Client: Which surface of the target does the binder cover?

Consultant: A patch of loops and adjoining bits of helix and strand, with both hydrophobic and polar side chains, on a DUF2380 domain-containing protein from Pseudomonadota. The structures and binding effects here are computed, so they are plausible estimates rather than measurements.

Client: The target sequence is: MNSVYSFLRYALIVMLLGPLPAFNASAADMSIAVLDFELNDLTLNLTANPVNPDEVERTSQIKSLLQQALLARGGYKIVEVAPKSQDQANGAFGYIYDHHDVAADLGRSVGADWIVVGRVHKGSFLFVYLKAQLINTKTKQVVGLYSVEVKGQQKKLTPKGVDHLAEQINDTIRHTPNVAPAEK

The starting minibinder, 70 residues long, is: SLSEEERAEIRRQMREVSRQYNQLKRDYIREDQRLEAEGNEEGKERVYDLSAEQALALAEAYQALKRRLQ

Co-folded model of the target and the binder:
Amino acid sequence: MNSVYSFLRYALIVMLLGPLPAFNASAADMSIAVLDFELNDLTLNLTANPVNPDEVERTSQIKSLLQQALLARGGYKIVEVAPKSQDQANGAFGYIYDHHDVAADLGRSVGADWIVVGRVHKGSFLFVYLKAQLINTKTKQVVGLYSVEVKGQQKKLTPKGVDHLAEQINDTIRHTPNVAPAEK
Amino acid sequence: SLSEEERAEIRRQMREVSRQYNQLKRDYIREDQRLEAEGNEEGKERVYDLSAEQALALAEAYQALKRRLQ
Repeated sequence: MNSVYSFLRYALIVMLLGPLPAFNASAADMSIAVLDFELNDLTLNLTANPVNPDEVERTSQIKSLLQQALLARGGYKIVEVAPKSQDQANGAFGYIYDHHDVAADLGRSVGADWIVVGRVHKGSFLFVYLKAQLINTKTKQVVGLYSVEVKGQQKKLTPKGVDHLAEQINDTIRHTPNVAPAEK
Repeated sequence: SLSEEERAEIRRQMREVSRQYNQLKRDYIREDQRLEAEGNEEGKERVYDLSAEQALALAEAYQALKRRLQ
């Protein structure tokens, strides 16, 4: 009487190889890329002055500040997009911000589940808006739109505004139903 | 499609918007300093909100005029 079931042994091996990604996904950090923010200064030509270097410097610091604020909340893994890759994808000012599929492709190319695309929108001498989009890189959908006002002319208020932006992004990822792509 | 006369009028309007924006900035600084000296925090907040709304409107108007010249 033949009782050899070698077929069953191969089926078990295949099943064991499949579950490992699920365990990693349940324990995996939320991978997020943050692009360099772009300065949209509506006041540039109003004063007959060149680009304001203080606003350029403020804008240049936002990526690092946002990455740090996200890390401080726990569970995030920052994935870097090379500046050259961002420059190549950005055909003109604000192109990536206006083309969320391009942003999603950039994030996917570096293994990020989410990507943040942002700009500093300077509308007056009194304030800026930190504007950002949170994009799911797999679905290519914008899952969050944010606008945080930073009052005053003082650089010291920018870190607080970025922290508020990070809070809103974190709330979207963790607490909004149907917008937690890292969970599945 | 814009004549030279139309372009000149747009540039005149842009200079006027720029003048108003810079006057608004000077007026804000003066009023904010006065209200600070009085300890009037409610007044400072109101002047800020009004000035910010006006400054944004002027900046957007300037950019709209600039786009017409392109």

What happens with Y21H in the binder's first helix and Y48D in its second?

Consultant: Predicted binding is about the same. Neither version has a reliable placement on the target, so there are no contacts to compare. The starting design remains the baseline, the best design so far, on which each candidate is built.

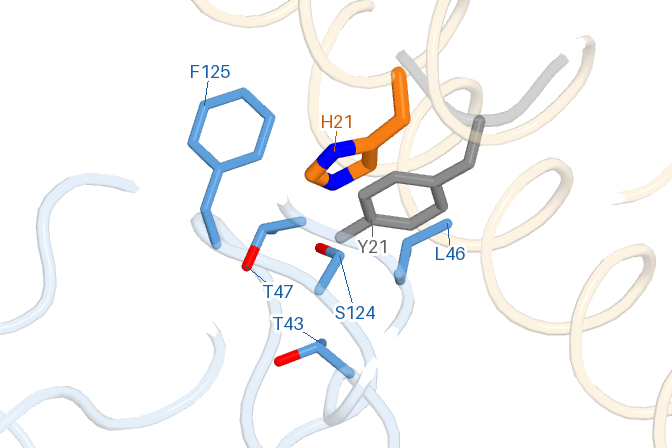
Y21H near target T43, L46, T47, S124 and F125, with the old side chain gray, the new one orange and target residues blue. These views use one predicted model apiece and draw its polar contacts as dashes; the discussion ignores those that don't recur across predictions.

Client: What about S18M and Y21I, both in the first helix?

Consultant: This candidate is expected to be a weaker binder. Its position is also uncertain, so contacts cannot explain the loss.

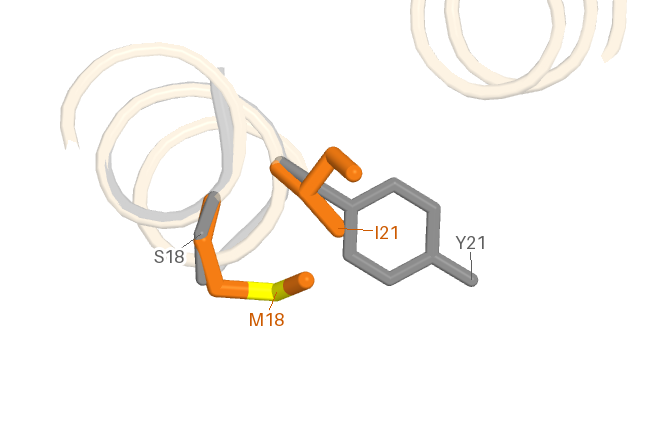
S18M and Y21I, with the old binder laid onto the new pose.

Client: And Q33D in the first helix with Y62F in the second?

Consultant: The modelled interaction gets far stronger, making this the baseline. The binder now has a well-defined position. Its D33 hydrogen-bonds to target Q153 and forms a salt bridge with K156, while F62 rests against target N45 and L46. A negative charge suits the lysine, and a ring without a hydroxyl plausibly suits the leucine, but neither change can take the credit alone.

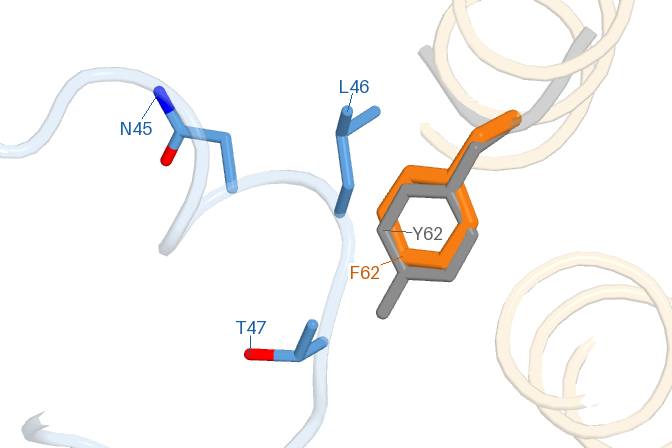
Y62F beside target N45, L46 and T47, with the old binder laid onto the new pose.

Client: How do Y28F and D32M fare in the first helix?

Consultant: Predicted binding is far weaker, and the placement becomes unreliable again. In the baseline, Y28 lies against target F125, L126 and G152, and D32 hydrogen-bonds to target Q153. Both changes remove polar groups, and either loss could be responsible.

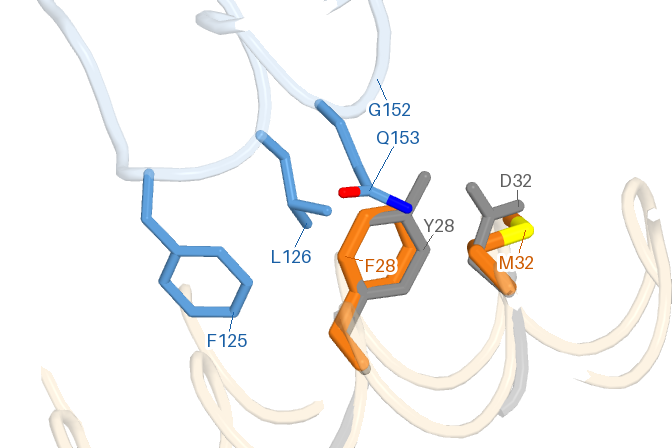
Y28F and D32M laid onto the earlier pose, near target F125, L126, G152 and Q153.

Client: What does S18Y with F62N do?

Consultant: It is expected to be a stronger binder, and both changes carry forward. S18's hydrogen bond to the target's L46 backbone gives way to a tyrosine that only grazes L44, L46 and N49. Binder position 62 shifts from target N45 and L46 to L44. These contacts offer no clear reason for the gain.

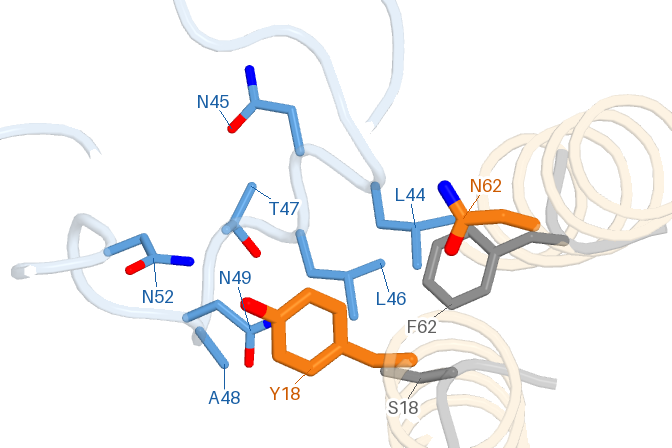
S18Y and F62N along the target stretch from L44 to N49.

Client: Suppose N62F is the only change?

Consultant: The modelled interaction gets weaker. Phenylalanine returns to target N45 and L46, giving up the asparagine's contact with L44. The small polar residue is therefore preferred in this particular design, which carries Y18.

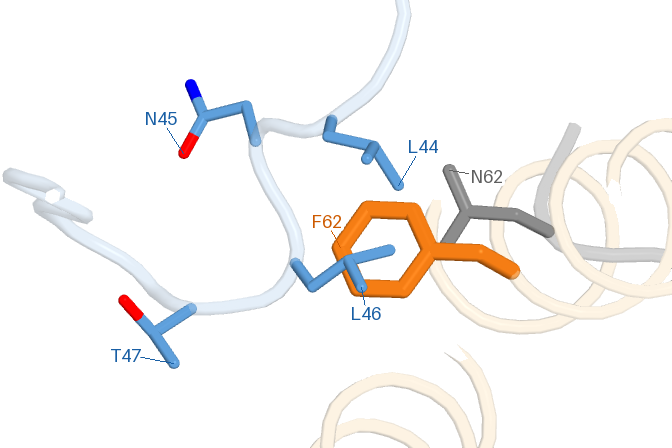
N62F near target L44, N45, L46 and T47.

Client: And N62F together with I29Y in the first helix?

Consultant: Predicted binding is far weaker. F62 makes the same exchange of contacts, while tyrosine lies against target Q153 as isoleucine does. The larger loss suggests that I29Y adds a cost in this setting, though the contacts do not show why.

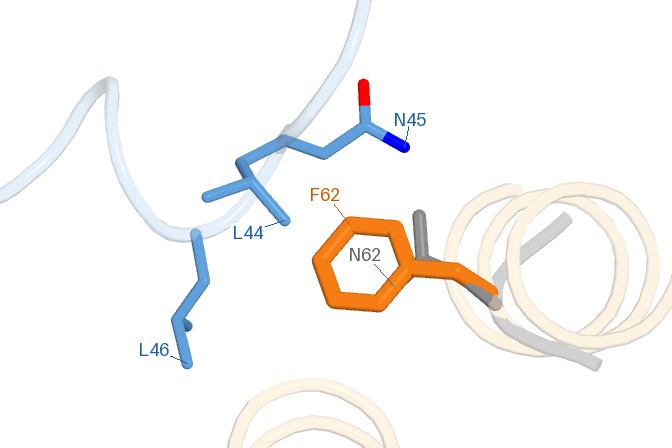
N62F beside target L44, N45 and L46.

Client: What about A55E in the second helix?

Consultant: The modelled interaction gets stronger, and E55 joins the baseline. Alanine hardly reaches target F125. Glutamate fits against S124 and F125, hydrogen-bonding to the serine and to the phenylalanine's backbone. Its reach and carboxylate probably explain the gain, which comes even though binder Y21 loses its own hydrogen bond to that backbone.

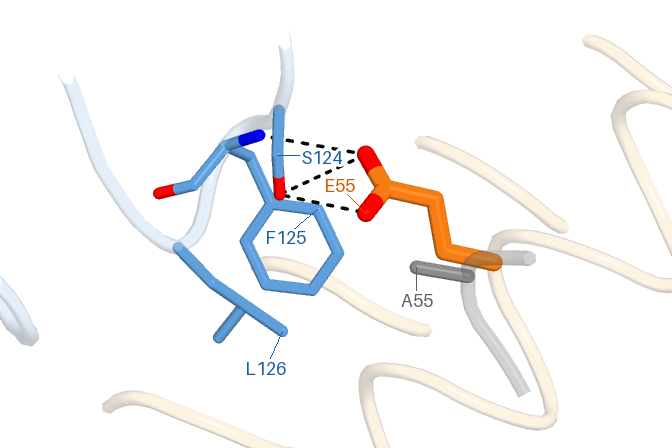
A55E beside target S124, F125 and L126.

Client: What if K25L, in the first helix, accompanies E55H?

Consultant: That candidate is expected to be a far weaker binder. Leucine keeps the lysine's contact with target F125, but histidine only leans on S124, without either of the glutamate's hydrogen bonds. Binder Y21 regains its bond to the F125 backbone. Losing E55's bonds is a likely cause, although K25L may contribute.

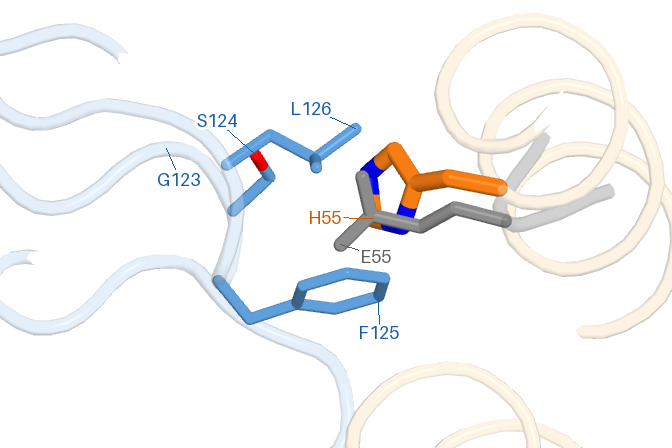
E55H near target G123, S124, F125 and L126.

Client: How about V17F and K25W in the first helix, plus S51F in the second?

Consultant: Predicted binding is much weaker. F17 brushes target L46, where valine has no steady contact. W25 adds target K122 to its F125 contact, and F51 adds target F125 to L126. Binder K66 gains a hydrogen bond to target N45, while Y28 loses target G152. The new rings may crowd the interface despite touching more of it.

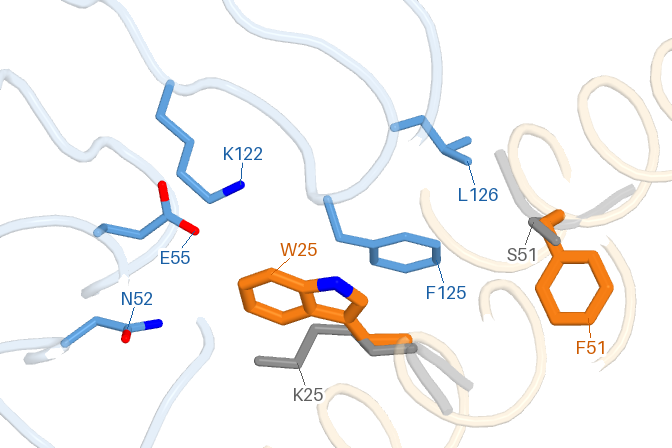
K25W and S51F around target K122, F125 and L126.

Client: What comes of Y18S, K25E and I29Y?

Consultant: Predicted binding is stronger, and all three enter the baseline. Y18, by now resting on target T47, becomes a serine that hydrogen-bonds to the A48 backbone. Binder positions 25 and 29 keep their target partners, F125 and Q153. Elsewhere, binder N22 gains a hydrogen bond to target N49, Y21 reaches target T47 and S51 reaches target F125, though Y28 loses target G152. The smaller serine may let the loop settle against the helix, but its effect is not isolated.

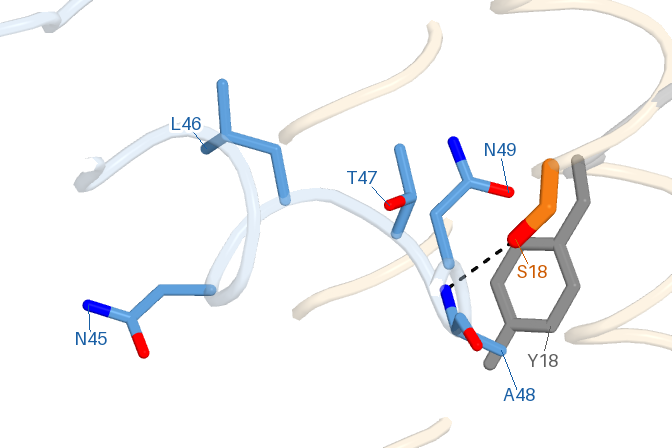
Y18S alongside the target stretch from N45 to N49.

Client: And S18T, Y28T and Y29A?

Consultant: The modelled interaction gets far weaker. T18 keeps the bond to target A48 and presses against T47 and A48. A29 still touches target Q153, adding a hydrogen bond from its own backbone. Binder E45 gains a salt bridge with target K151, and Y48 meets target G152. However, T28 holds only target F125, whereas tyrosine also covers L126, so the missing ring is a plausible cause.

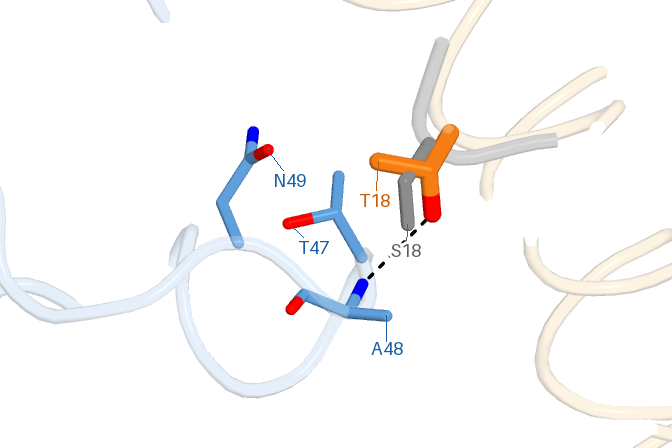
S18T near target T47, A48 and N49.

Client: What do N22S and D33W do in the first helix?

Consultant: The result is expected to be a much weaker binder. Serine loses the asparagine's hydrogen bond to target N49. Tryptophan lies on target Q153 without the aspartate's hydrogen bond or its salt bridge to K156. Other contacts rearrange: binder E36 takes up target K156, while N62 loses a hydrogen bond to the target's L46 backbone. The lost polar pairings probably outweigh the new contacts.

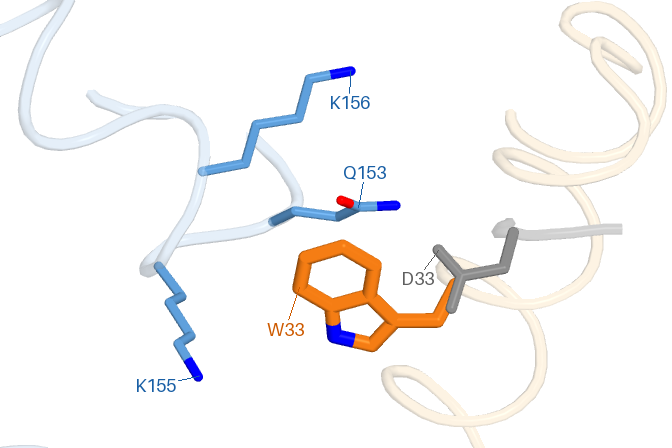
D33W beside target Q153, K155 and K156.

Client: What about Y21W with A59M, one in each helix?

Consultant: Predicted binding is essentially unchanged, so the baseline stays. Tryptophan keeps target T47 and F125 and adds T43, while methionine settles on target L46, which alanine only skims. Binder E36 also pairs with target K156. The extra contact brings no evident benefit.

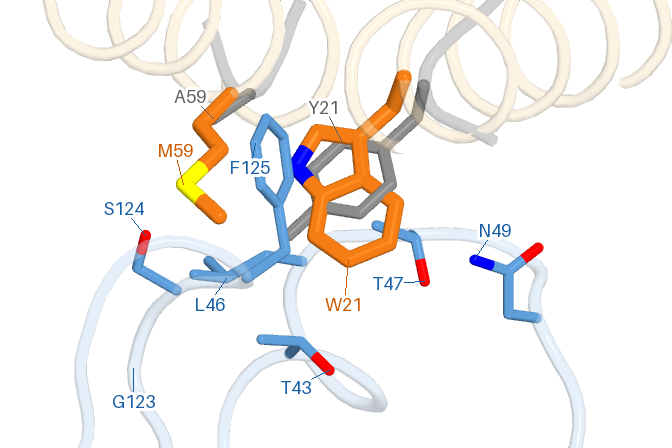
Y21W and A59M near target T43, L46, T47 and F125.

Client: And Y28Q with Y48L and A52W in the second helix?

Consultant: The modelled interaction gets much weaker. Q28 retains target F125 and L126, and L48 retains target L126 and K151. W52 reaches target S124 and F127, where alanine just grazes L126, but binder S51 loses both F125 and L126. Removing two tyrosine rings or adding a bulky tryptophan may spoil the fit around this loop, despite new salt bridges elsewhere.

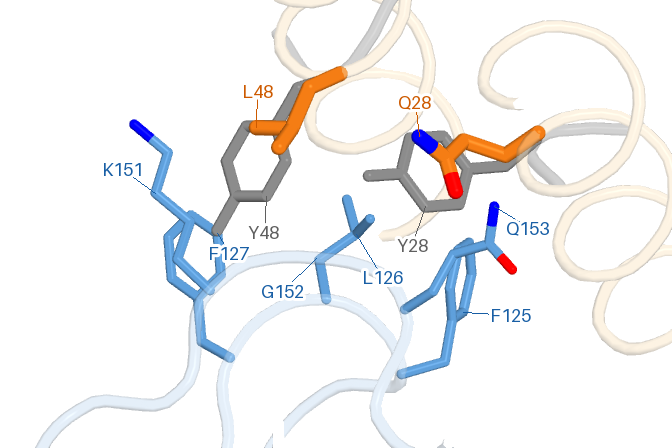
Y28Q and Y48L around target F125, L126, K151 and G152.

Client: How does S18F with E25M turn out?

Consultant: Predicted binding is far weaker. Methionine stays against target F125 like the glutamate, but phenylalanine gives up the serine's hydrogen bond to target A48 and scarcely meets T47. Binder Y21 loses target T47 and N22 loses its bond to target N49, although E36 pairs with target K156. Disruption along the target's T47 to N49 loop seems a likely cost.

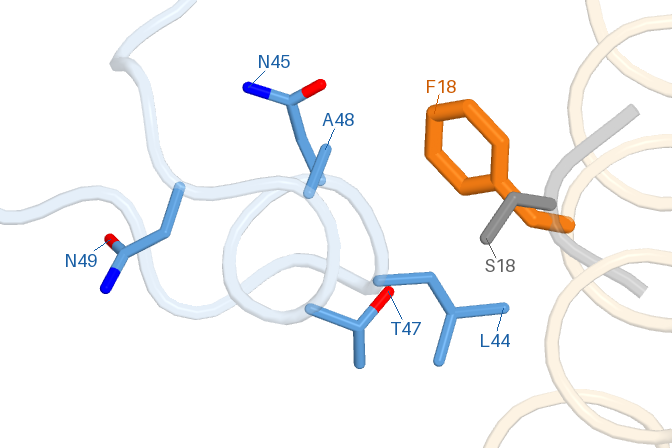
S18F near target T47, A48 and N49.

Client: What about E4P, early in the first helix, with Y29N and N62F?

Consultant: This candidate is expected to be a stronger binder and becomes the baseline. Binder position 4 has no lasting target contact either way. N29 keeps the tyrosine's contact with target Q153 and adds a hydrogen bond from its own backbone. F62 trades the asparagine's bond to the target's L46 backbone for packing across L46, T47 and A48. Binder Q63 replaces K66 in bonding to the target's N45 backbone, S18 packs against target A48, and S51 loses target F125. Since N62F alone is unfavorable alongside Y18, its effect may depend on its neighbors, or the other changes may supply the gain.

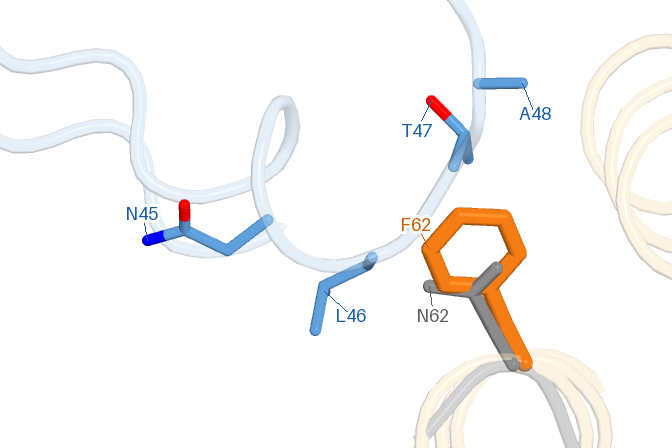
N62F beside target N45, L46, T47 and A48.

Client: Which design is best overall?

Consultant: That one, with predicted binding far stronger than at the start. It carries E4P, K25E, I29N, Q33D, A55E and Y62F, and its sequence is: SLSPEERAEIRRQMREVSRQYNQLERDYNREDDRLEAEGNEEGKERVYDLSAEQELALAEAFQALKRRLQ

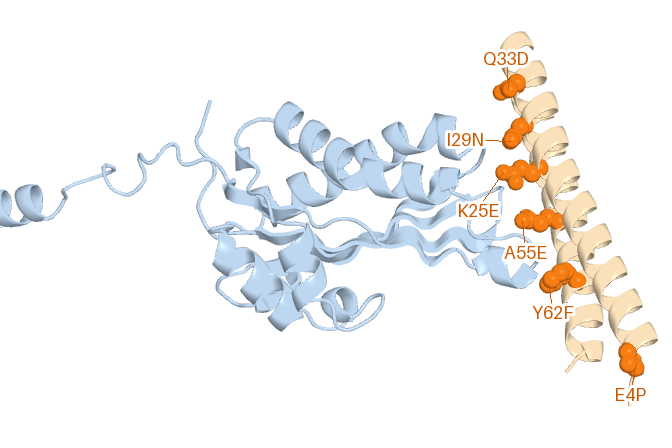
The final complex, with the target pale blue, the binder pale orange and side chains that differ from the start as orange spheres.

Client: So what does this target want from a binder?

Consultant: The predictions favor surrounding target F125 and L126 with aromatic side chains at binder positions 21, 28 and 48, supported by L24, E25 and a small S51. Glutamate at 55 hydrogen-bonds to that loop and its edge, and has the support of a single-change comparison. Binder D32 and D33 supply polar partners for target Q153, with D33 also pairing with K156.

Along target N45 to N49, the favored arrangement is serine at binder position 18, asparagine at 22 and glutamine at 63 for hydrogen bonds, with phenylalanine or asparagine at 62 depending on context. The predictions argue against removing the acids at 32, 33 and 55, replacing Y28, or crowding positions 25, 51 and 52 with large rings, though each of these warnings rests on changes made in combination.